# Side-chain choices in a minibinder for a dihydroneopterin aldolase/epimerase domain

The starting design was an 83-residue minibinder that lay against its target with one strand and several helices. The target was a dihydroneopterin aldolase/epimerase domain-containing protein from Rhodospirillales. All structures and binding effects described here were computed, and none was measured.

Target sequence: MSHLRILVNGVASHLRLAPAETAVPVLVSVWLEAAIPGPFAGDTADIDRTVDYSRIVRFILERLDGQGPFPSPEAAARAVARFVFAEDERIRSVRVALSGREGGGPAATVELSLERDHA

Starting binder: GELSVKLDGDMTAEDVKKILKEIAKKASPTIALYAFDYILGFYFIAKGDEELFEKLRKAFKEKDLDKKIENVKNFIKEVLDKN

Folding the sequences together gives this model.
């Protein structure tokens, strides 16, 4: 069993928070940990053997705002975490952070850490 | 085994070159290729460069490890090497 850790740090996105209708800029960070069957050494380095980061990044860049407005930054972080868990069953834990961007985003940082339910 | 990768949204081309060079010195060929795929792919997606992202994915489709290493080295030289 091999362990994969990916930190996607500071992806620019937009977020609508109820009751506001205007999206504001945010930075989204995602930390995921996955357990991958078999060793990495000696294989052909096929991305399909690992977790495909690109779908997660595209969700943040292109789709997250469309799922708003959110009742809170925590709700937005949970939406990201749910998407990440759904992308690959081998993902064991996800941490999501949302931070404001200078010039109009939320100033406060929100961080949510979740583990996959094993039941 | 373990693979750990950090993908910074504010990386410059110089940052990417430095990181790839350090990985090439320290990691096995297979680990280095995984890291290159992640770092370059993220860099292109974050900047909205779909054309270079697709070219990268094509370079990584090669099934022979030695040929894949050569394809990826050539890709990096052509795309990130400004000399």
């Amino acid at each position: 069993m091999s362990h994969l850790r990916i930190l996607v740090n500071g992806v620019a996105s937009h977020l609508r928070l109820a009751p506001a209708e205007t999206a504001v800029p945010v930075l989204v960070s995602v930390w995921l940990e996955a357990a991958i069957p078999g060793p990495f050494a000696g294989d052909t380095a096929d991305i399909d053997r690992t977790v495909d980061y690109s779908r997660i990044v595209r969700f943040i860049l292109e789709r997250l705002d469309g799922q708003g407005p959110f009742p809170s930054p925590e709700a937005a972080a949970r939406a990201v975490a749910r998407f990440v868990f759904a992308e690959d069953e081998r993902i064991r834990s996800v941490r999501v952070a949302l931070s404001g961007r200078e010039g109009g985003g939320p100033a406060a940082t929100v961080e949510l850490s979740l583990e996959r339910d094993h039941a | 085994g373990e693979l750990s990768v950090k993908l910074d949204g504010d990386m410059t081309a110089e940052d990417v070159k430095k990181i790839l060079k350090e990985i090439a010195k320290k990691a096995s060929p297979t680990i280095a290729l995984y890291a290159f795929d992640y770092i370059l792919g993220f860099y292109f997606i974050a900047k909205g460069d779909e054309e270079l992202f697709e070219k990268l994915r094509k370079a990584f489709k090669e099934k022979d490890l030695d040929k894949k290493i050569e394809n990826v080295k050539n890709f990096i030289k052509e795309v990130l090497d400004k000399n």

The binder's first strand paired with the target's through backbone hydrogen bonds to His3, Arg5, Leu7 and Asn9. Binder helix 2 laid Tyr34, Tyr38 and Phe42 across a surface running from target Phe40 to Val57. Helix 3 formed salt bridges with target Asp52 and Arg58, and helix 4 touched the target loop at Thr44 and Ala45.

Each candidate carried one or two substitutions in the binder and was compared with the parent sequence, the best design up to that point.

## The strand and the helical face

L3F was superior to the starting design by the score and became the parent sequence. Like leucine, binder Phe3 bonded through its backbone to target His3 and Arg5 and rested against Leu4 and Phe40. The larger ring probably filled this hydrophobic site more completely. Elsewhere, binder Val5, Ile45 and Arg57 gained contacts with target Ile6, Arg58 and Ser54, respectively.

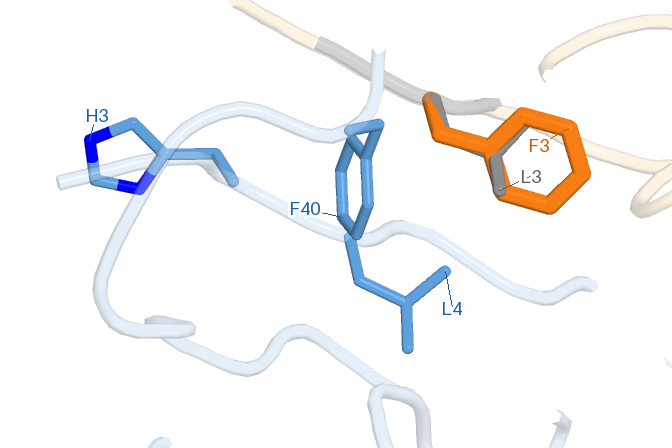
L3F beside target His3, Leu4 and Phe40, with the old side chain gray, the new one orange and target residues blue. The close-ups each come from a single predicted structure, whose polar contacts are dashed; the text follows the consensus of the predictions, so the two can differ.

I45Y proved far inferior by the score. Binder Ile45 had fitted against Ser54, Val57 and Arg58 on the target helix, whereas the tyrosine variant could not be placed on the target reliably. A long, rigid ring may have been too much for the space between the helices.

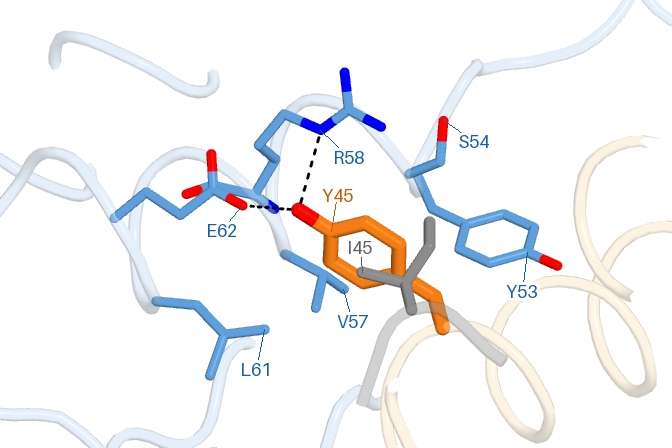
I45Y with target Ser54, Val57, Arg58 and Leu61.

K63R left the score essentially unchanged and was not retained. Lysine and arginine both only grazed target Thr44 from a binder loop, so exchanging one positive side chain for another presumably mattered little.

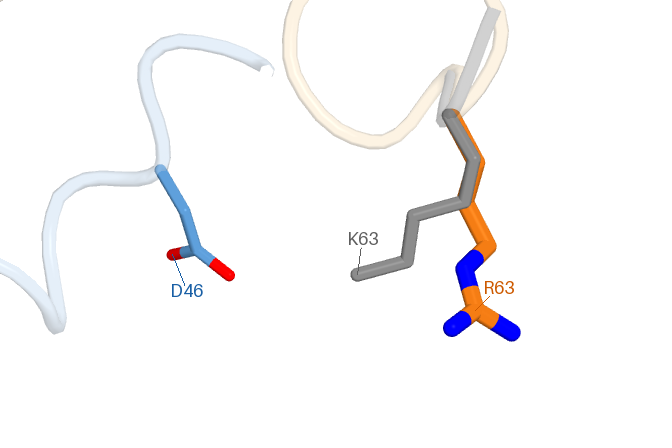
K63R near target Asp46.

The pair G1S+I45L was superior by the score and was carried forward. Binder Ser1 kept the backbone bond to target His3 and added a hydrogen bond to Ser2. Leu45 still met target Ser54 and Val57, although in this model it left Arg58, and binder Asp37 lost a hydrogen bond to target Tyr53. Either substitution could have supplied the gain.

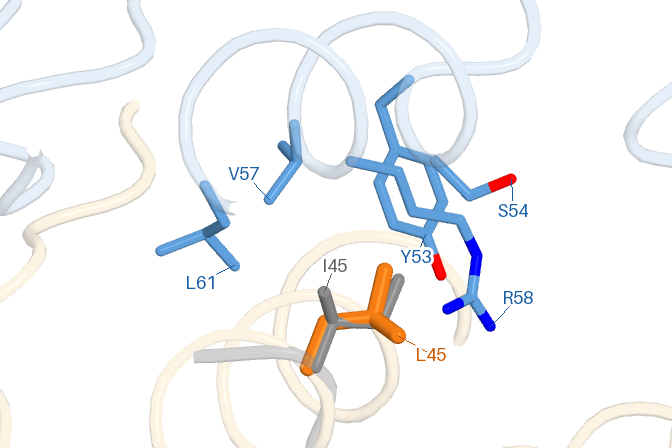
I45L with target Ser54, Val57 and Arg58.

## Helix 2 and the flanking charges

With L33T+Y38I, the design was far inferior by the score, and its position on the target became uncertain. Binder Leu33 had covered target Ala45. Tyr38 had lain against target Ile6, Ile47 and Tyr53 while hydrogen bonding to Thr50 and the Val51 backbone. Isoleucine has neither the reach nor the hydroxyl for that double role, a plausible cause, though the threonine may also have contributed.

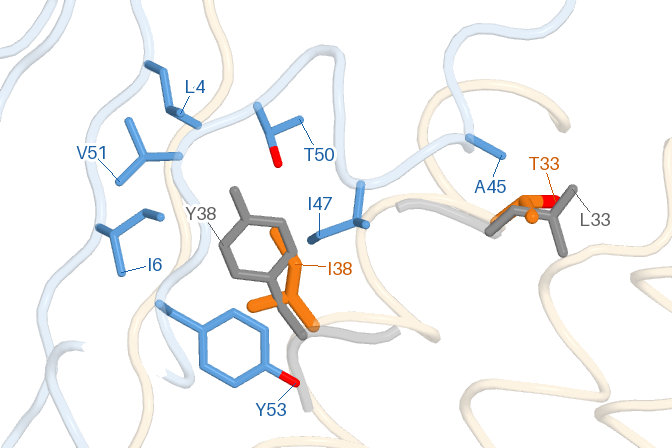
Y38I and L33T with target Ile6, Ala45, Ile47, Thr50, Val51 and Tyr53.

G41Y+E54Q was also far inferior, yielding no dependable model of the complex. Binder Gly41 and Glu54 had made only marginal contact with target Tyr53 and Arg58, respectively. A glycine with few contacts can still matter by leaving room, and tyrosine may have crowded the target helix. Its effect could not be separated from the loss of charge at position 54.

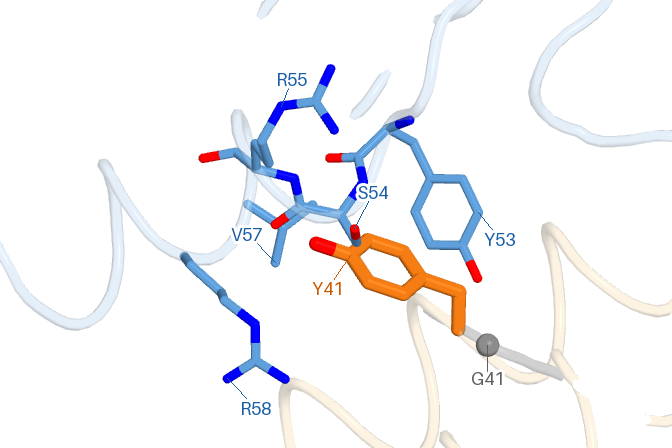
G41Y, laid onto the earlier design's pose, with target Tyr53, Ser54 and Val57.

By the score, E2I+F53L was far inferior to the parent sequence. Binder Ile2 still touched target Arg5 but could not form the glutamate's salt bridge. Phe53 had rested on target Tyr53 and Ser54, whereas the smaller leucine merely brushed Arg58. Binder Thr30 and Tyr34 also lost hydrogen bonds to target Asp43. The candidate thus gave up both charge pairing and aromatic packing, and either could have been costly.

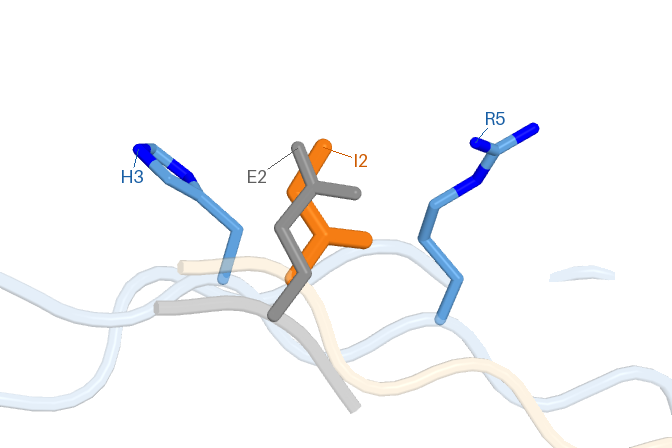
E2I beside target His3 and Arg5.

L45R+E50K came out far inferior, with no trustworthy binding arrangement predicted. Binder Leu45 had packed against target Ser54 and Val57, and Glu50 had formed a salt bridge with target Arg58. Both replacements brought positive charge toward that arginine, and one removed a hydrophobic contact, so repulsion and poorer packing were reasonable suspects.

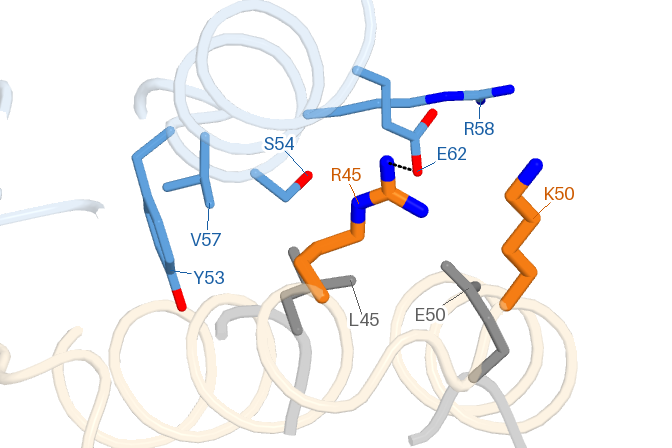
L45R and E50K with target Ser54, Val57, Arg58 and Glu62.

## The target loop and the polar rim

E50S+L65F scored about level with the parent sequence and was set aside. Binder Ser50 gave up the salt bridge to target Arg58 but also removed a negative charge near target Glu62, effects that may have cancelled. At binder position 65, contact moved from target Thr44 to Asp43. Binder Thr30 and Tyr34 exchanged their hydrogen bonds to Asp43 for bonds to the target backbone at Gly42 and Pro39, respectively.

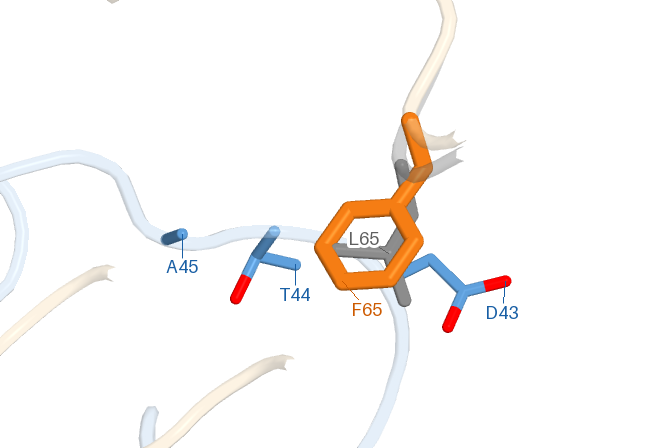
L65F with target Asp43, Thr44 and Ala45.

R57E+K63V was far inferior by the score. Binder Arg57 had paired with target Asp52 and hydrogen bonded to Ser54, while glutamate did neither and scarcely reached Tyr53. Binder position 63 remained peripheral, and the bonds to target Asp43 were lost here too. Reversing the charge beside Asp52 seemed the likelier cause, although neither substitution was tested alone.

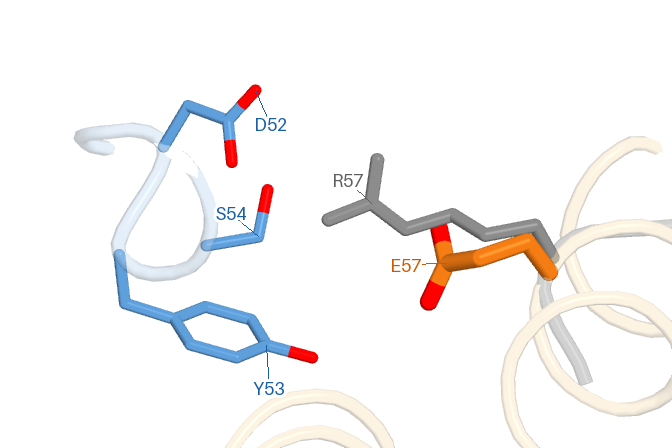
R57E with target Asp52, Tyr53 and Ser54.

L65F by itself made no appreciable difference to the score, and the parent sequence stood. Binder Phe65 reached target Asp43 as well as Thr44, and binder Thr30 and Tyr34 again switched to Gly42 and Pro39. The two arrangements of loop contacts appeared about equally good. By comparison, E50S had also been roughly neutral in the earlier pair.

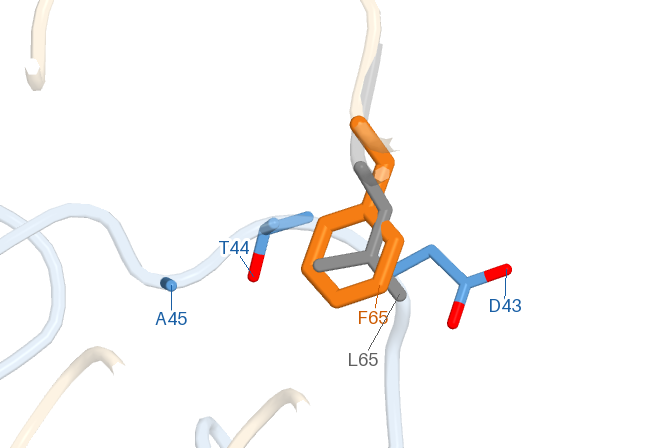
L65F against the target loop at Asp43, Thr44 and Ala45.

## Along the paired strands

G9A was comparable to the parent sequence by the score and was not adopted. Binder Ala9 preserved the backbone bond to target Asn9 and set its methyl group against Val11. Binder Leu7 and Phe42 gained contacts with target Tyr53, but these additions brought no evident benefit.

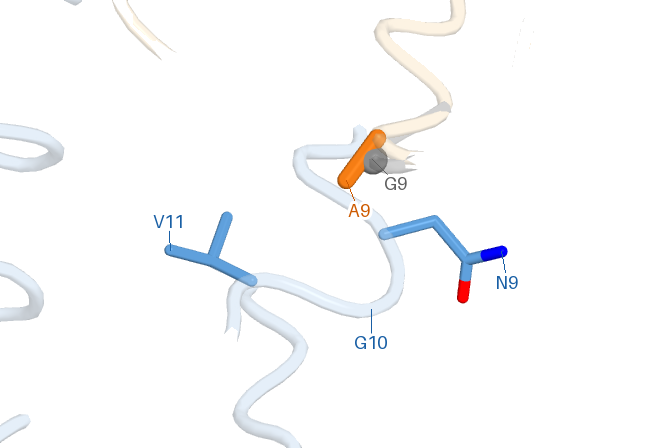
G9A with target Asn9, Gly10 and Val11.

K6E+L65F was superior by the score and became the new parent sequence. Binder Lys6 had simply leaned on target Leu7 and Asn9, whereas Glu6 kept the Leu7 contact and hydrogen bonded to Asn9. Phe65 brought the same loop rearrangement as before. Because L65F alone had been neutral, the gain pointed to K6E, at least in this combination, perhaps because a carboxylate readily accepts a hydrogen bond from asparagine.

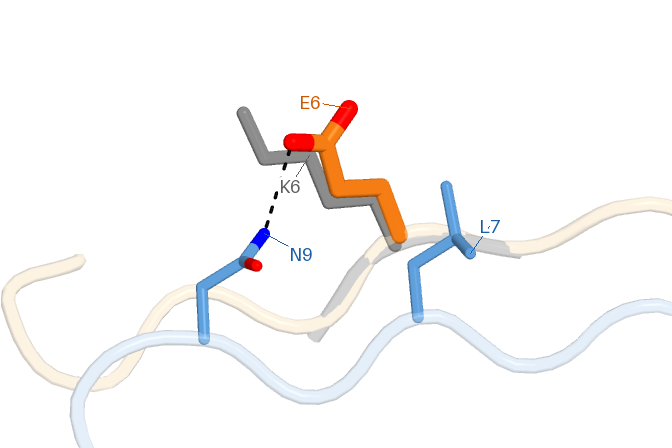
K6E beside target Leu7 and Asn9.

For F3Y+V5I the score stayed about the same, and neither substitution was kept. Strand pairing survived, and binder Ile5 met target Ile6 as valine had. Binder Tyr3 stayed on target Phe40 but traded Leu4 for Ser2. Binder Ser1 lost its bond to Ser2, while Glu54 gained a salt bridge to target Arg58. The strand apparently tolerated these slightly larger relatives.

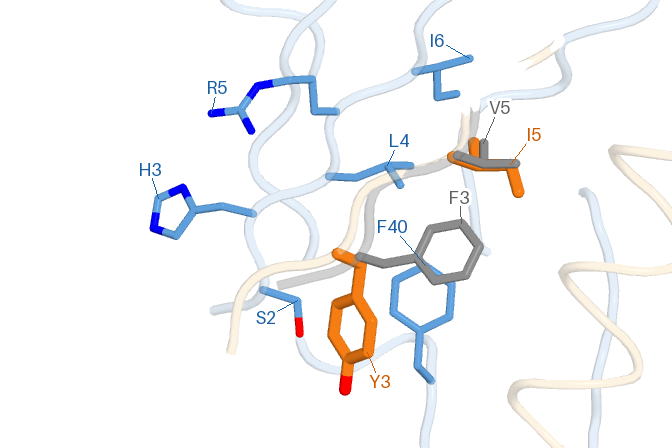
F3Y and V5I with target Ser2, Leu4, Ile6 and Phe40.

## Helix 2 and the surface around target Phe40

T30S was inferior to the parent sequence by the score. Binder Ser30 retained the hydrogen bond to the target Gly42 backbone but touched Ala41 instead of Phe40. Binder Tyr34 lost its hold on target Pro39, and Asp37 lost a hydrogen bond to target Tyr53. Threonine's methyl group probably helped seat the helix against the loop.

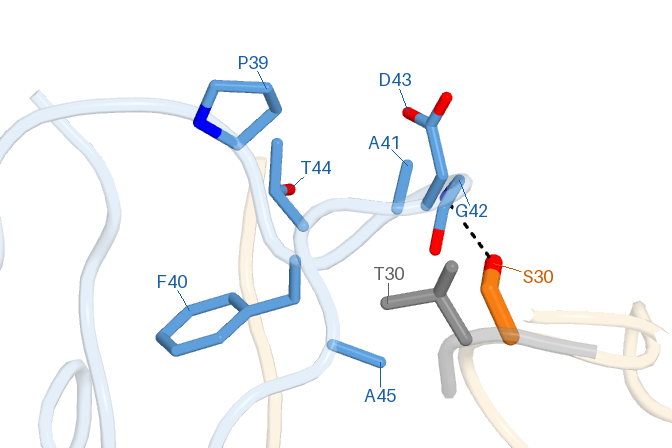
T30S with target Pro39, Phe40, Ala41 and Gly42.

D37I was far inferior by the score. Binder Asp37 had touched target Ile47 and bonded to Tyr53 through both side chain and backbone, and isoleucine kept only the backbone bond. Binder Thr30 and Tyr34 also slipped from target Phe40 and Pro39. An earlier candidate had improved despite losing an Asp37 hydrogen bond, so the poor fit of a branched, nonpolar group may have mattered as much as the missing bond.

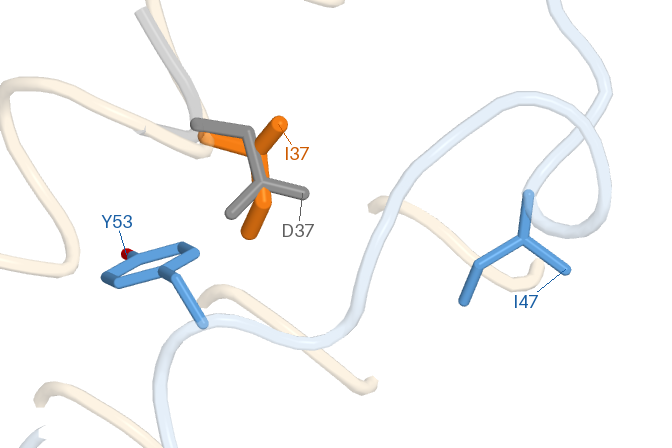
D37I with target Ile47 and Tyr53.

F3I+F42M was likewise far inferior. Binder Ile3 kept the same target partners as phenylalanine, but Met42 held only target Val57, losing Val8 and Val11. The contacts of binder Val5 with target Ile6, Asp8 with Asn9, and Asp37's side chain with Tyr53 also disappeared. A flexible methionine may have covered the valines poorly, although the loss of the ring at position 3 could have shared the blame.

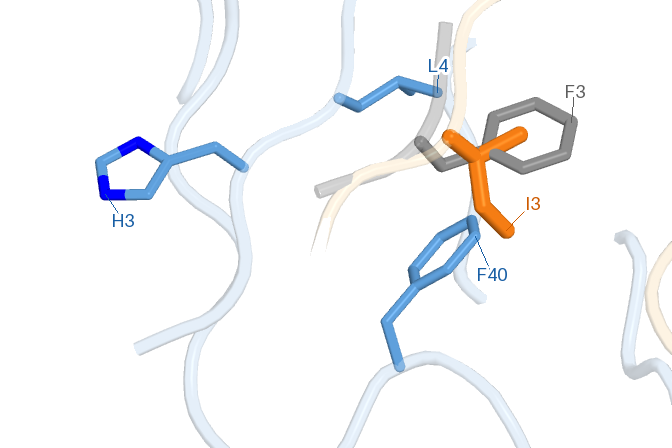
F3I with target His3, Leu4 and Phe40.

## What the target wants from a binder

The best design combined G1S+L3F+K6E+I45L+L65F. It was far superior to the starting design by the score, and its interface was predicted with confidence.

Final binder: SEFSVELDGDMTAEDVKKILKEIAKKASPTIALYAFDYILGFYFLAKGDEELFEKLRKAFKEKDFDKKIENVKNFIKEVLDKN

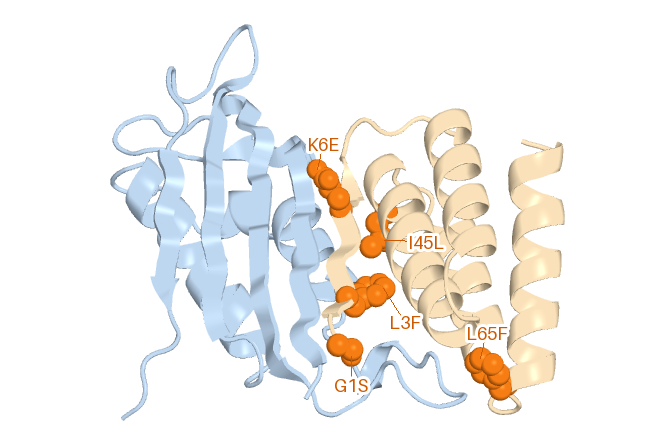
The final complex, with the target pale blue, the binder pale orange and side chains that differ from the start as orange spheres.

The predictions favored a binder strand paired with the target from His3 to Asn9. On that strand, they favored an aromatic ring at position 3 against target Phe40 and glutamate at position 6 beside target Asn9.

On binder helix 2, the clearest preferences were for threonine over serine at position 30 and aspartate over isoleucine at 37. Position 45 suited a medium-sized aliphatic residue against target Val57, and tyrosine there was strongly disfavored. Binder Tyr34 contacted the target loop extensively but was never varied.

Evidence from paired substitutions was less direct. It supported keeping binder Tyr38, Phe42 and Phe53 for packing, Gly41 for clearance, and Glu2 and Arg57 opposite target Arg5 and Asp52. Binder positions 9, 50, 63 and 65 each tolerated an alternative. Overall, the predictions argued against crowding the target helix, shrinking the binder's aromatic contacts, and placing like charges beside target Asp52 or Arg58.